# An antibody Fv against a bacterial NadR/Ttd14 AAA domain

The surface this antibody covers centres on the C-terminal helix of its target, a bacterial NadR/Ttd14 AAA domain-containing protein. The helix presents both acidic and hydrophobic side chains, and the site extends onto neighbouring strands and loops. All structures and binding effects here are computed, not measured, and may be mistaken.

Target sequence: MAGNLKVGVVGACGTGKSELVTRLKKRGIDAHHIAQEHSYTPHMWQIVTNPDILIYLKVSFNVSLERKNFNLTFDEFNEQLQRLRHAEAHADLIINTDSLTPDEVFEDVMTSLLEI

Starting antibody: VH: QVQLVQSGAEVKKPGASVKVSCKASGYTAIFTVDSWVRQAPGQGIEWMGWIIFNPVITNYAQKVQGRVTMTTDRSTSTAYMDLRSLRSDDTAVYYCARLFYMRNEDGRTKYTKEVWGQGTTVTVSS VL: DVVMTQSPLSLPVTLGQPASISCRSSQSLLKGSGNNSLNWFQQRPGQSPRRLIYKASNRASGVPDRFSGSGSGTDFTLKISRVEAEDVGFYYCMQLVHMKMTFGGGTKVEIK

The predicted pose of the binder on its target:
Amino acid sequence: MAGNLKVGVVGACGTGKSELVTRLKKRGIDAHHIAQEHSYTPHMWQIVTNPDILIYLKVSFNVSLERKNFNLTFDEFNEQLQRLRHAEAHADLIINTDSLTPDEVFEDVMTSLLEI
Amino acid sequence: QVQLVQSGAEVKKPGASVKVSCKASGYTAIFTVDSWVRQAPGQGIEWMGWIIFNPVITNYAQKVQGRVTMTTDRSTSTAYMDLRSLRSDDTAVYYCARLFYMRNEDGRTKYTKEVWGQGTTVTVSS
Amino acid sequence: DVVMTQSPLSLPVTLGQPASISCRSSQSLLKGSGNNSLNWFQQRPGQSPRRLIYKASNRASGVPDRFSGSGSGTDFTLKISRVEAEDVGFYYCMQLVHMKMTFGGGTKVEIK
């Protein structure tokens, strides 16, 4: 009946979701990258994954642009944030990534999992 | 309500090993210990390590890295701390505790109440 | 490694008077979540430790409201608004950043 602790990771483009999931998986954690920012179903993260712990990675628009080096418009970014609103309200952990490297995000997440 | 009951006091010689047990009781689901600390006579609290389950992830304090192993036996709801190559400065009271993430084995119930074992005195002397 | 420094090491107090304990860390305990990963523990004579404060300022369940925590970053304070006889014992701050715990050296609270 007991299973592995399931971790879901959501966030707008440029937050480093894939880098975090990769690092969590290397530690043996059942981590899932959830593309909620691309879904018109607000609670898609819950339907497709239903994680035990939901992690929401935040980024500002300007930092997102710097990291992705693409022509992402402010309107497109805000659409992603709107698609993420349900996940943000239900997140167990919200991490602002603007000033953090992928390794620092990973360490904050691991430490915070001990405190949830 | 959960209780953590530790094994009895031990007297050891330098170079020996000690294995302290910590049995969880009072639950219908399997409960696991997440932390071990120790306290030398007249001294403060020193962290030894933590362990998370599902998956098993351990992290040990630098001072005991390489000499300590923390494990669990889910069938008996018992956690173990095995400390090898004992030295006189390992003389301490050893505590197990659940300080962090608390879920039953079914994954549904979240508990916030911390629990400590009663302590196990380990004396290392010539 | 994060070094935790408590002061004072010994704190004689008068019953009913306030007490204040300081904890300083060598590194910021503020995480990307905006929370400070700083805890306060009490250990009464002959007993196991128990948590009083988590995330710098939140009282743990069952902890009397005379205990309060404050501070951010590197400097933190535990206050007891009116010391009672049952508050005698040792007090430890503890940090949890970089997946490791570090306890402060402890502060002995005793009645004058």

Numbering is sequential along each chain. Antibody residues are marked heavy or light, and the rest belong to the target. Each step is compared with the template, the best design so far.

## 1. Light Ser33Asn and Ser37Thr

With light Ser33Asn and Ser37Thr, the antibody is expected to be a much weaker binder. Both sit in CDR-L1, where light Ser33 grazes Leu93, Ile94 and Ile95, and light Ser37 hydrogen-bonds to Glu115. The variant has no reliable pose, so its contacts cannot be read. Threonine's extra methyl may misalign the hydroxyl, but either substitution could be responsible.

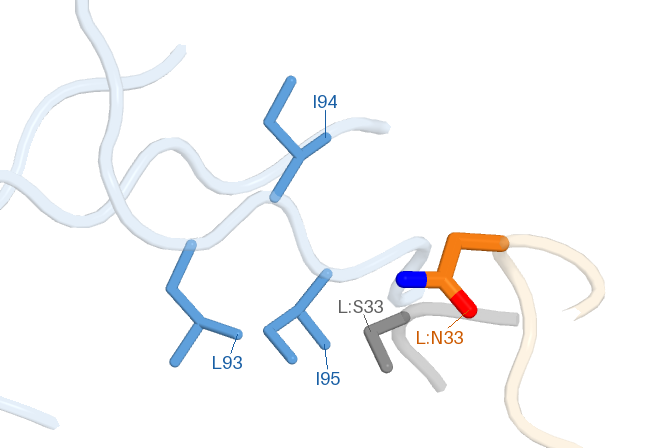
Light Ser33Asn overlaid on the template's pose near Leu93, Ile94 and Ile95, with the old side chain gray, the new one orange and target residues blue. Here and below, any dashes link polar atoms that lie close in one sampled model; only those that persist from model to model count as bonds in the text.

## 2. Heavy Glu105Asp and light Ser37Asn

Heavy Glu105Asp with light Ser37Asn also gives far weaker predicted binding. Heavy Glu105, in CDR-H3, only brushes the target's N-terminus, which makes light Ser37 and its bond to Glu115 the likelier concern. Asparagine can donate a hydrogen bond, but at a different reach. No dependable pose emerges to confirm this, and the template stays.

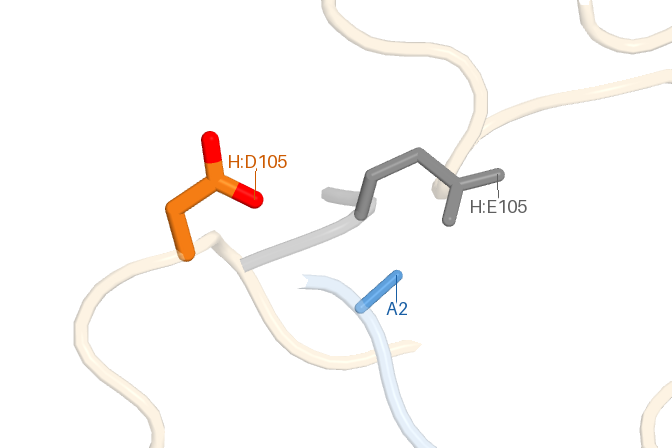
Heavy Glu105Asp overlaid on the template's pose beside Ala2.

## 3. Light Lys31Gly

Light Lys31Gly alone is expected to make a much weaker binder. The CDR-L1 lysine hydrogen-bonds to Ser112 and forms a salt bridge with Glu115. Glycine offers no side chain to the helix and may loosen the loop, either of which could explain why the complex no longer models convincingly.

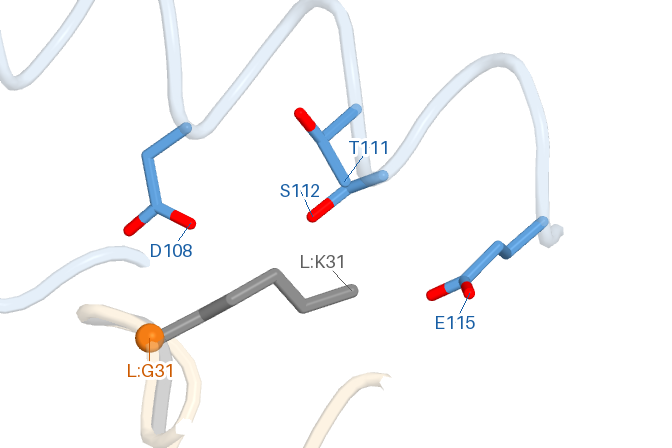
Light Lys31Gly with Asp108, Thr111, Ser112 and Glu115.

## 4. Heavy Ile57Phe and light Leu96Arg

Predicted binding falls steeply with heavy Ile57Phe and light Leu96Arg. Heavy Ile57, in CDR-H2, rests against Arg27 and Ile29, while light Leu96, in CDR-L3, lies across Thr111, Leu114 and Glu115. The variant's placement is uncertain. A ring may crowd the first site, or a buried charge may spoil the second.

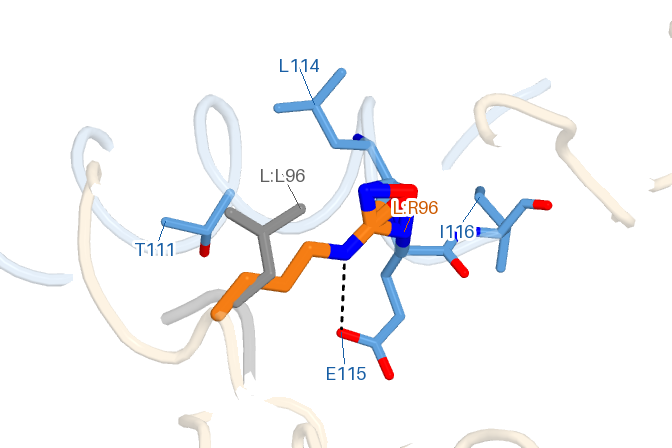
Light Leu96Arg with Thr111, Leu114, Glu115 and Ile116.

## 5. Light Val97Asn

A far weaker binder is expected from light Val97Asn. The valine makes only glancing contact with Thr111, too little to explain the loss of a credible pose. It may instead help shape CDR-L3, whose adjacent residues hold the helix.

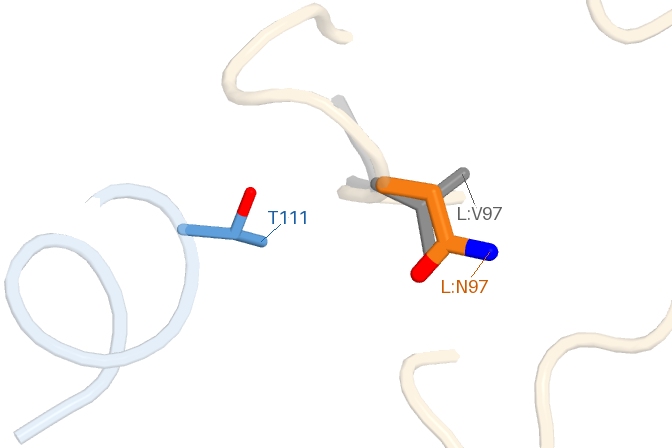
Light Val97Asn overlaid on the template's pose beside Thr111.

## 6. Light Ser37Asn and His98Gln

Pairing light Ser37Asn with His98Gln leaves a much weaker predicted binder. The original residues hydrogen-bond to Glu115 and Glu107, respectively, toward opposite ends of the helix. Amides could do likewise in principle, but no trustworthy pose results. Every change to light Ser37 has now accompanied a large loss, though always with a second substitution.

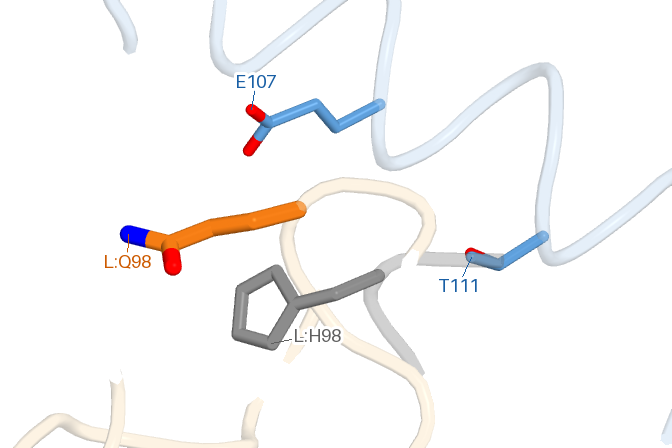
Light His98Gln with Glu107 and Thr111.

## 7. Heavy Glu105Asp and light Asn39Glu

The variant carrying heavy Glu105Asp and light Asn39Glu is expected to bind far more weakly, and its pose is unresolved. Light Asn39 sits just within reach of Glu115, so a glutamate there could repel the target. Heavy Glu105Asp also appeared in step 2, however, and cannot be cleared despite its marginal contact.

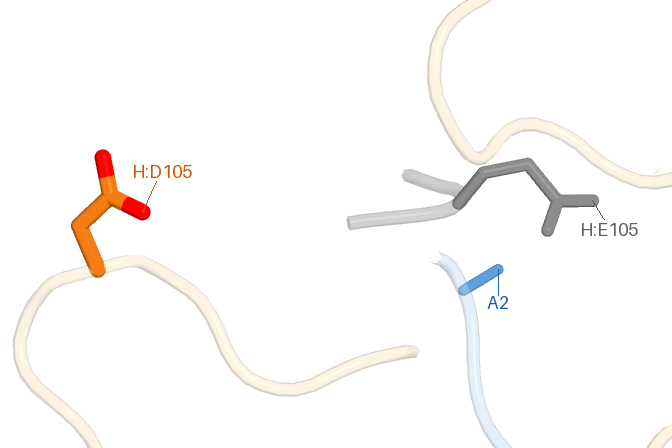
Heavy Glu105Asp overlaid on the template's pose near Ala2.

## 8. Heavy Gly107Arg and light Gly32Asn

Heavy Gly107Arg and light Gly32Asn together sharply reduce predicted binding. Heavy Gly107 skims Asp52, whereas the backbone of light Gly32 hydrogen-bonds to the Asn96 backbone and to Asp108. So close an approach may leave no room for a side chain. Arginine might seem suited to Asp52, but without a secure pose its effect is unknown.

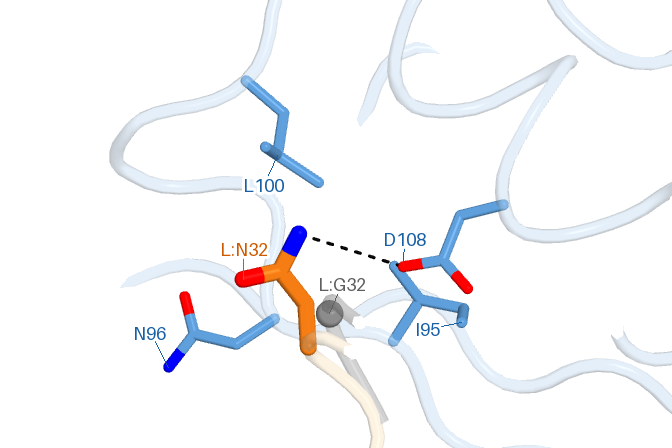
Light Gly32Asn with Ile95, Asn96, Leu100 and Asp108.

## 9. Heavy Lys110Phe and light Lys31Arg

Combining heavy Lys110Phe with light Lys31Arg is expected to give a much weaker binder. Heavy Lys110 lightly touches Asp92 and Ile116, and phenylalanine removes a positive charge near that acid. Arginine keeps the charge light Lys31 offers Glu115 but changes its shape. The variant cannot be placed reliably, and the two effects cannot be separated.

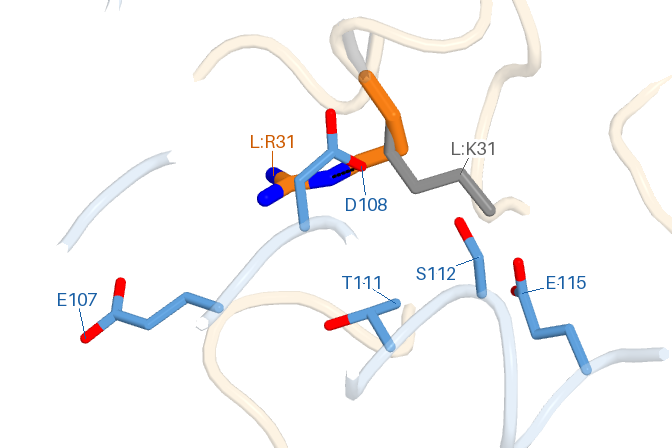
Light Lys31Arg with Glu107, Asp108, Thr111, Ser112 and Glu115.

## 10. Light Gly32Glu

On its own, light Gly32Glu makes for a far weaker predicted binder, with no settled pose. Glutamate adds bulk where the backbone meets Asn96, and negative charge beside Asp108. Since neutral asparagine also accompanied a loss here, the simplest inference is that the position needs glycine's small size or backbone freedom.

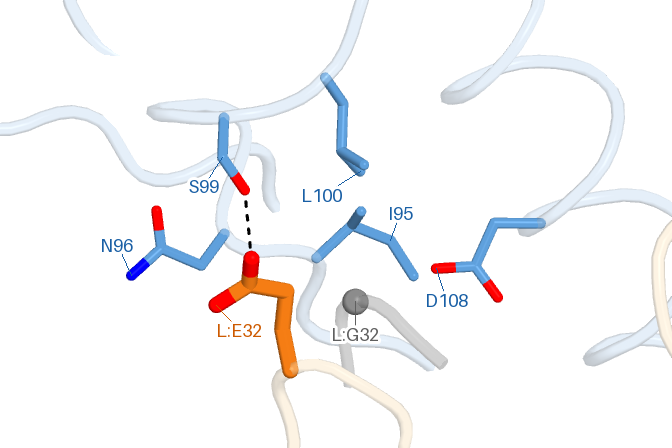
Light Gly32Glu with Ile95, Asn96, Ser99, Leu100 and Asp108.

## 11. Heavy Asn54Tyr and light Val97Phe

Much weaker binding is expected with heavy Asn54Tyr and light Val97Phe. Heavy Asn54, in CDR-H2, hydrogen-bonds to the Gly3 backbone and nestles against Gly3 and Asn4, a fit tyrosine probably cannot copy. Light position 97 has already proved sensitive, so either ring could account for the uncertain pose.

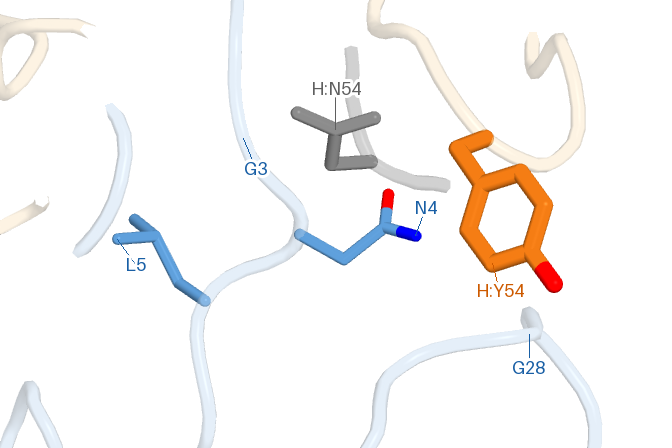
Heavy Asn54Tyr with Gly3, Asn4, Leu5 and Gly28.

## 12. Light His98Asn and Met99Gly

Light His98Asn plus Met99Gly is expected to be a far weaker binder. The histidine bonds to Glu107, and the methionine lies against Met110 while its backbone bonds to Thr111. No firm pose is obtained, but asparagine may fall short of the acid, and glycine gives up the hydrophobic contact. The starting design remains the template.

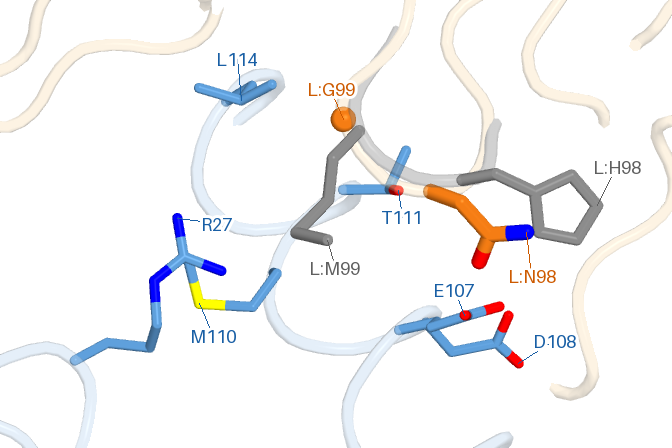
Light Met99Gly and His98Asn overlaid on the template's pose with Arg27, Glu107, Asp108, Met110, Thr111 and Leu114.

## 13. Heavy Tyr111Glu and light Ser33Thr

With heavy Tyr111Glu and light Ser33Thr, the antibody is expected to be a stronger binder, and this becomes the template. Neither residue at heavy position 111 contacts the target consistently. Light Thr33 grazes Ile94 and Ile95 as serine did, and trades Leu93 for Ser112. Elsewhere, heavy Asn54 loses its packing against Gly3. These contacts do not explain the gain, and neither substitution can claim it alone.

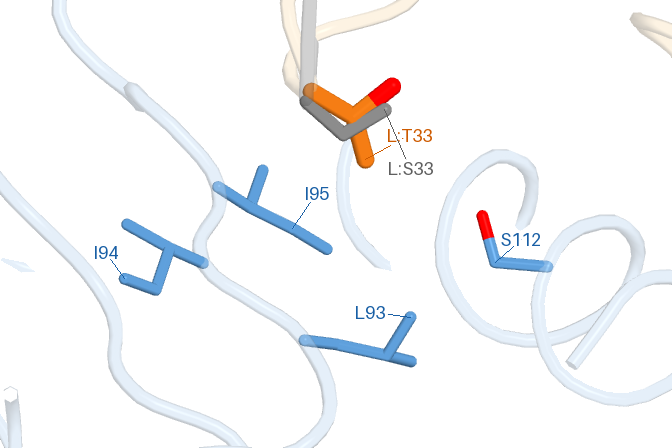
Light Ser33Thr with Leu93, Ile94, Ile95 and Ser112.

## 14. Heavy Tyr101Leu and light Lys31Arg

Heavy Tyr101Leu with light Lys31Arg yields a much stronger predicted binder, and both carry forward. In CDR-H3, heavy Tyr101 lay against Ile116 and made a backbone hydrogen bond with Leu114. Leucine loses that bond but contacts both Ile53 and Ile116. Light Arg31 keeps lysine's packing against Asp108 and forms a salt bridge there, giving up the bonds to Ser112 and Glu115.

The pose also shifts. In CDR-H1, heavy Ile30 meets Asp52, and heavy Phe31 meets Leu5 and Leu113. Heavy Phe100 leaves Leu114, heavy Arg103 loses a salt bridge to Asp92, and light Met99 leaves Glu107. Better hydrophobic seating may underlie the gain, though neither substitution is isolated. Light Lys31Arg also appeared in step 9, so its setting evidently matters.

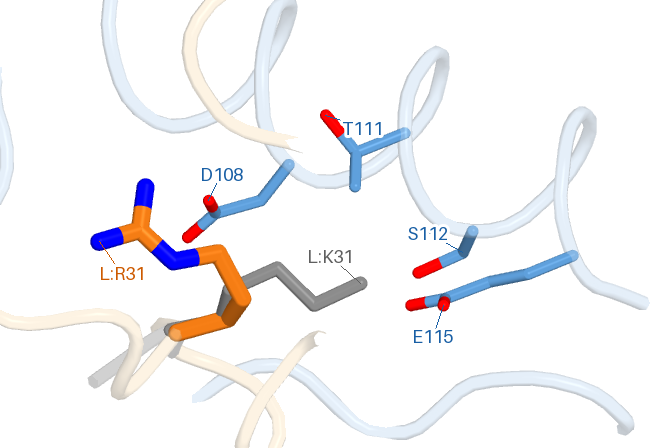
Light Lys31Arg with Asp108, Thr111, Ser112 and Glu115.

## 15. Light Arg31Leu

A stronger binder is expected from light Arg31Leu, which becomes the template. Leucine gives up the Asp108 salt bridge but packs against Asp108 and Thr111. Light Thr33 settles onto Ile95, the light Leu96 backbone bonds to Thr111, and light Met99 reaches Phe106, while heavy Leu99 leaves Glu115. Taken with the glycine result, this suggests that light position 31 needs a side chain lying against the helix more than it needs a charge.

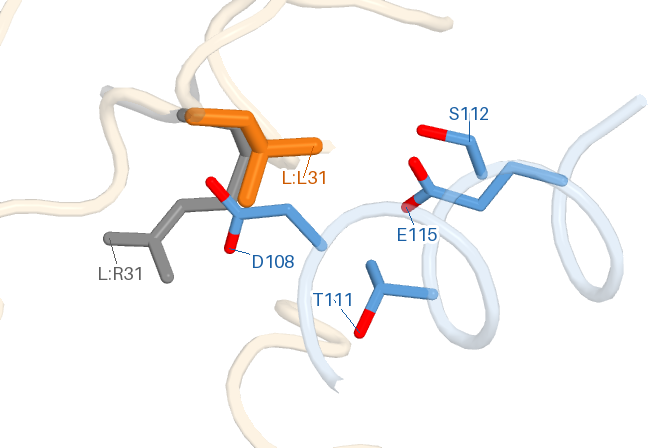
Light Arg31Leu with Asp108, Thr111, Ser112 and Glu115.

## The best design

The step 15 design is the best overall. It carries heavy Tyr101Leu and Tyr111Glu with light Lys31Leu and Ser33Thr. Its interface is modelled with confidence, and it is expected to be a much stronger binder than the starting antibody.

Final antibody: VH: QVQLVQSGAEVKKPGASVKVSCKASGYTAIFTVDSWVRQAPGQGIEWMGWIIFNPVITNYAQKVQGRVTMTTDRSTSTAYMDLRSLRSDDTAVYYCARLFLMRNEDGRTKETKEVWGQGTTVTVSS VL: DVVMTQSPLSLPVTLGQPASISCRSSQSLLLGTGNNSLNWFQQRPGQSPRRLIYKASNRASGVPDRFSGSGSGTDFTLKISRVEAEDVGFYYCMQLVHMKMTFGGGTKVEIK

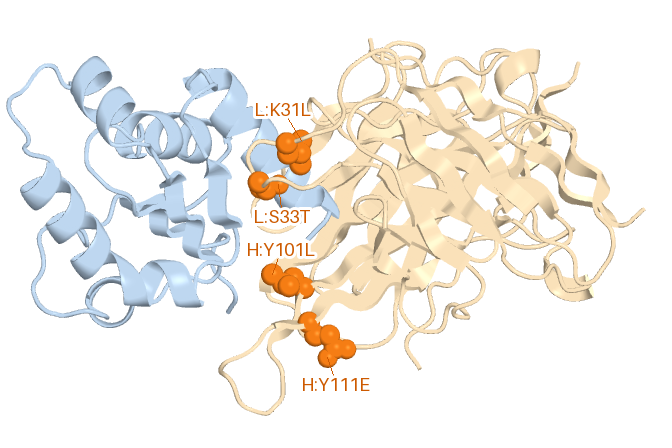
The final complex, with the target pale blue, the antibody pale orange and side chains that differ from the start as orange spheres.

## What this target wants

The predictions favor hydrophobic cover over the C-terminal helix. Heavy Val33, Trp50 and Ile52 join light Leu96 and Met99 around Leu114. Light Leu31 lies against Asp108 and Thr111, and heavy Phe31 and Leu101 cover Ile116. At the edge, heavy Pro55 and Ile57 rest on Ile29.

The favored design also gives the target's acids polar partners: light Ser37 and Asn39 for Glu115, light His98 for Glu107, heavy Arg103 for Asp52 and heavy Lys110 for Asp92. Light Gly32 and heavy Asn54 bond to the target's backbone, and light Val97 is best retained despite its slight contact.

The clearest things to avoid, each predicted to be costly alone, are glycine at light 31, glutamate at light 32 and asparagine at light 97. Evidence from paired substitutions, which is less certain, also argues against altering light Ser37 or His98, placing an acid near Glu115, or putting aromatic rings at heavy 54 and 57.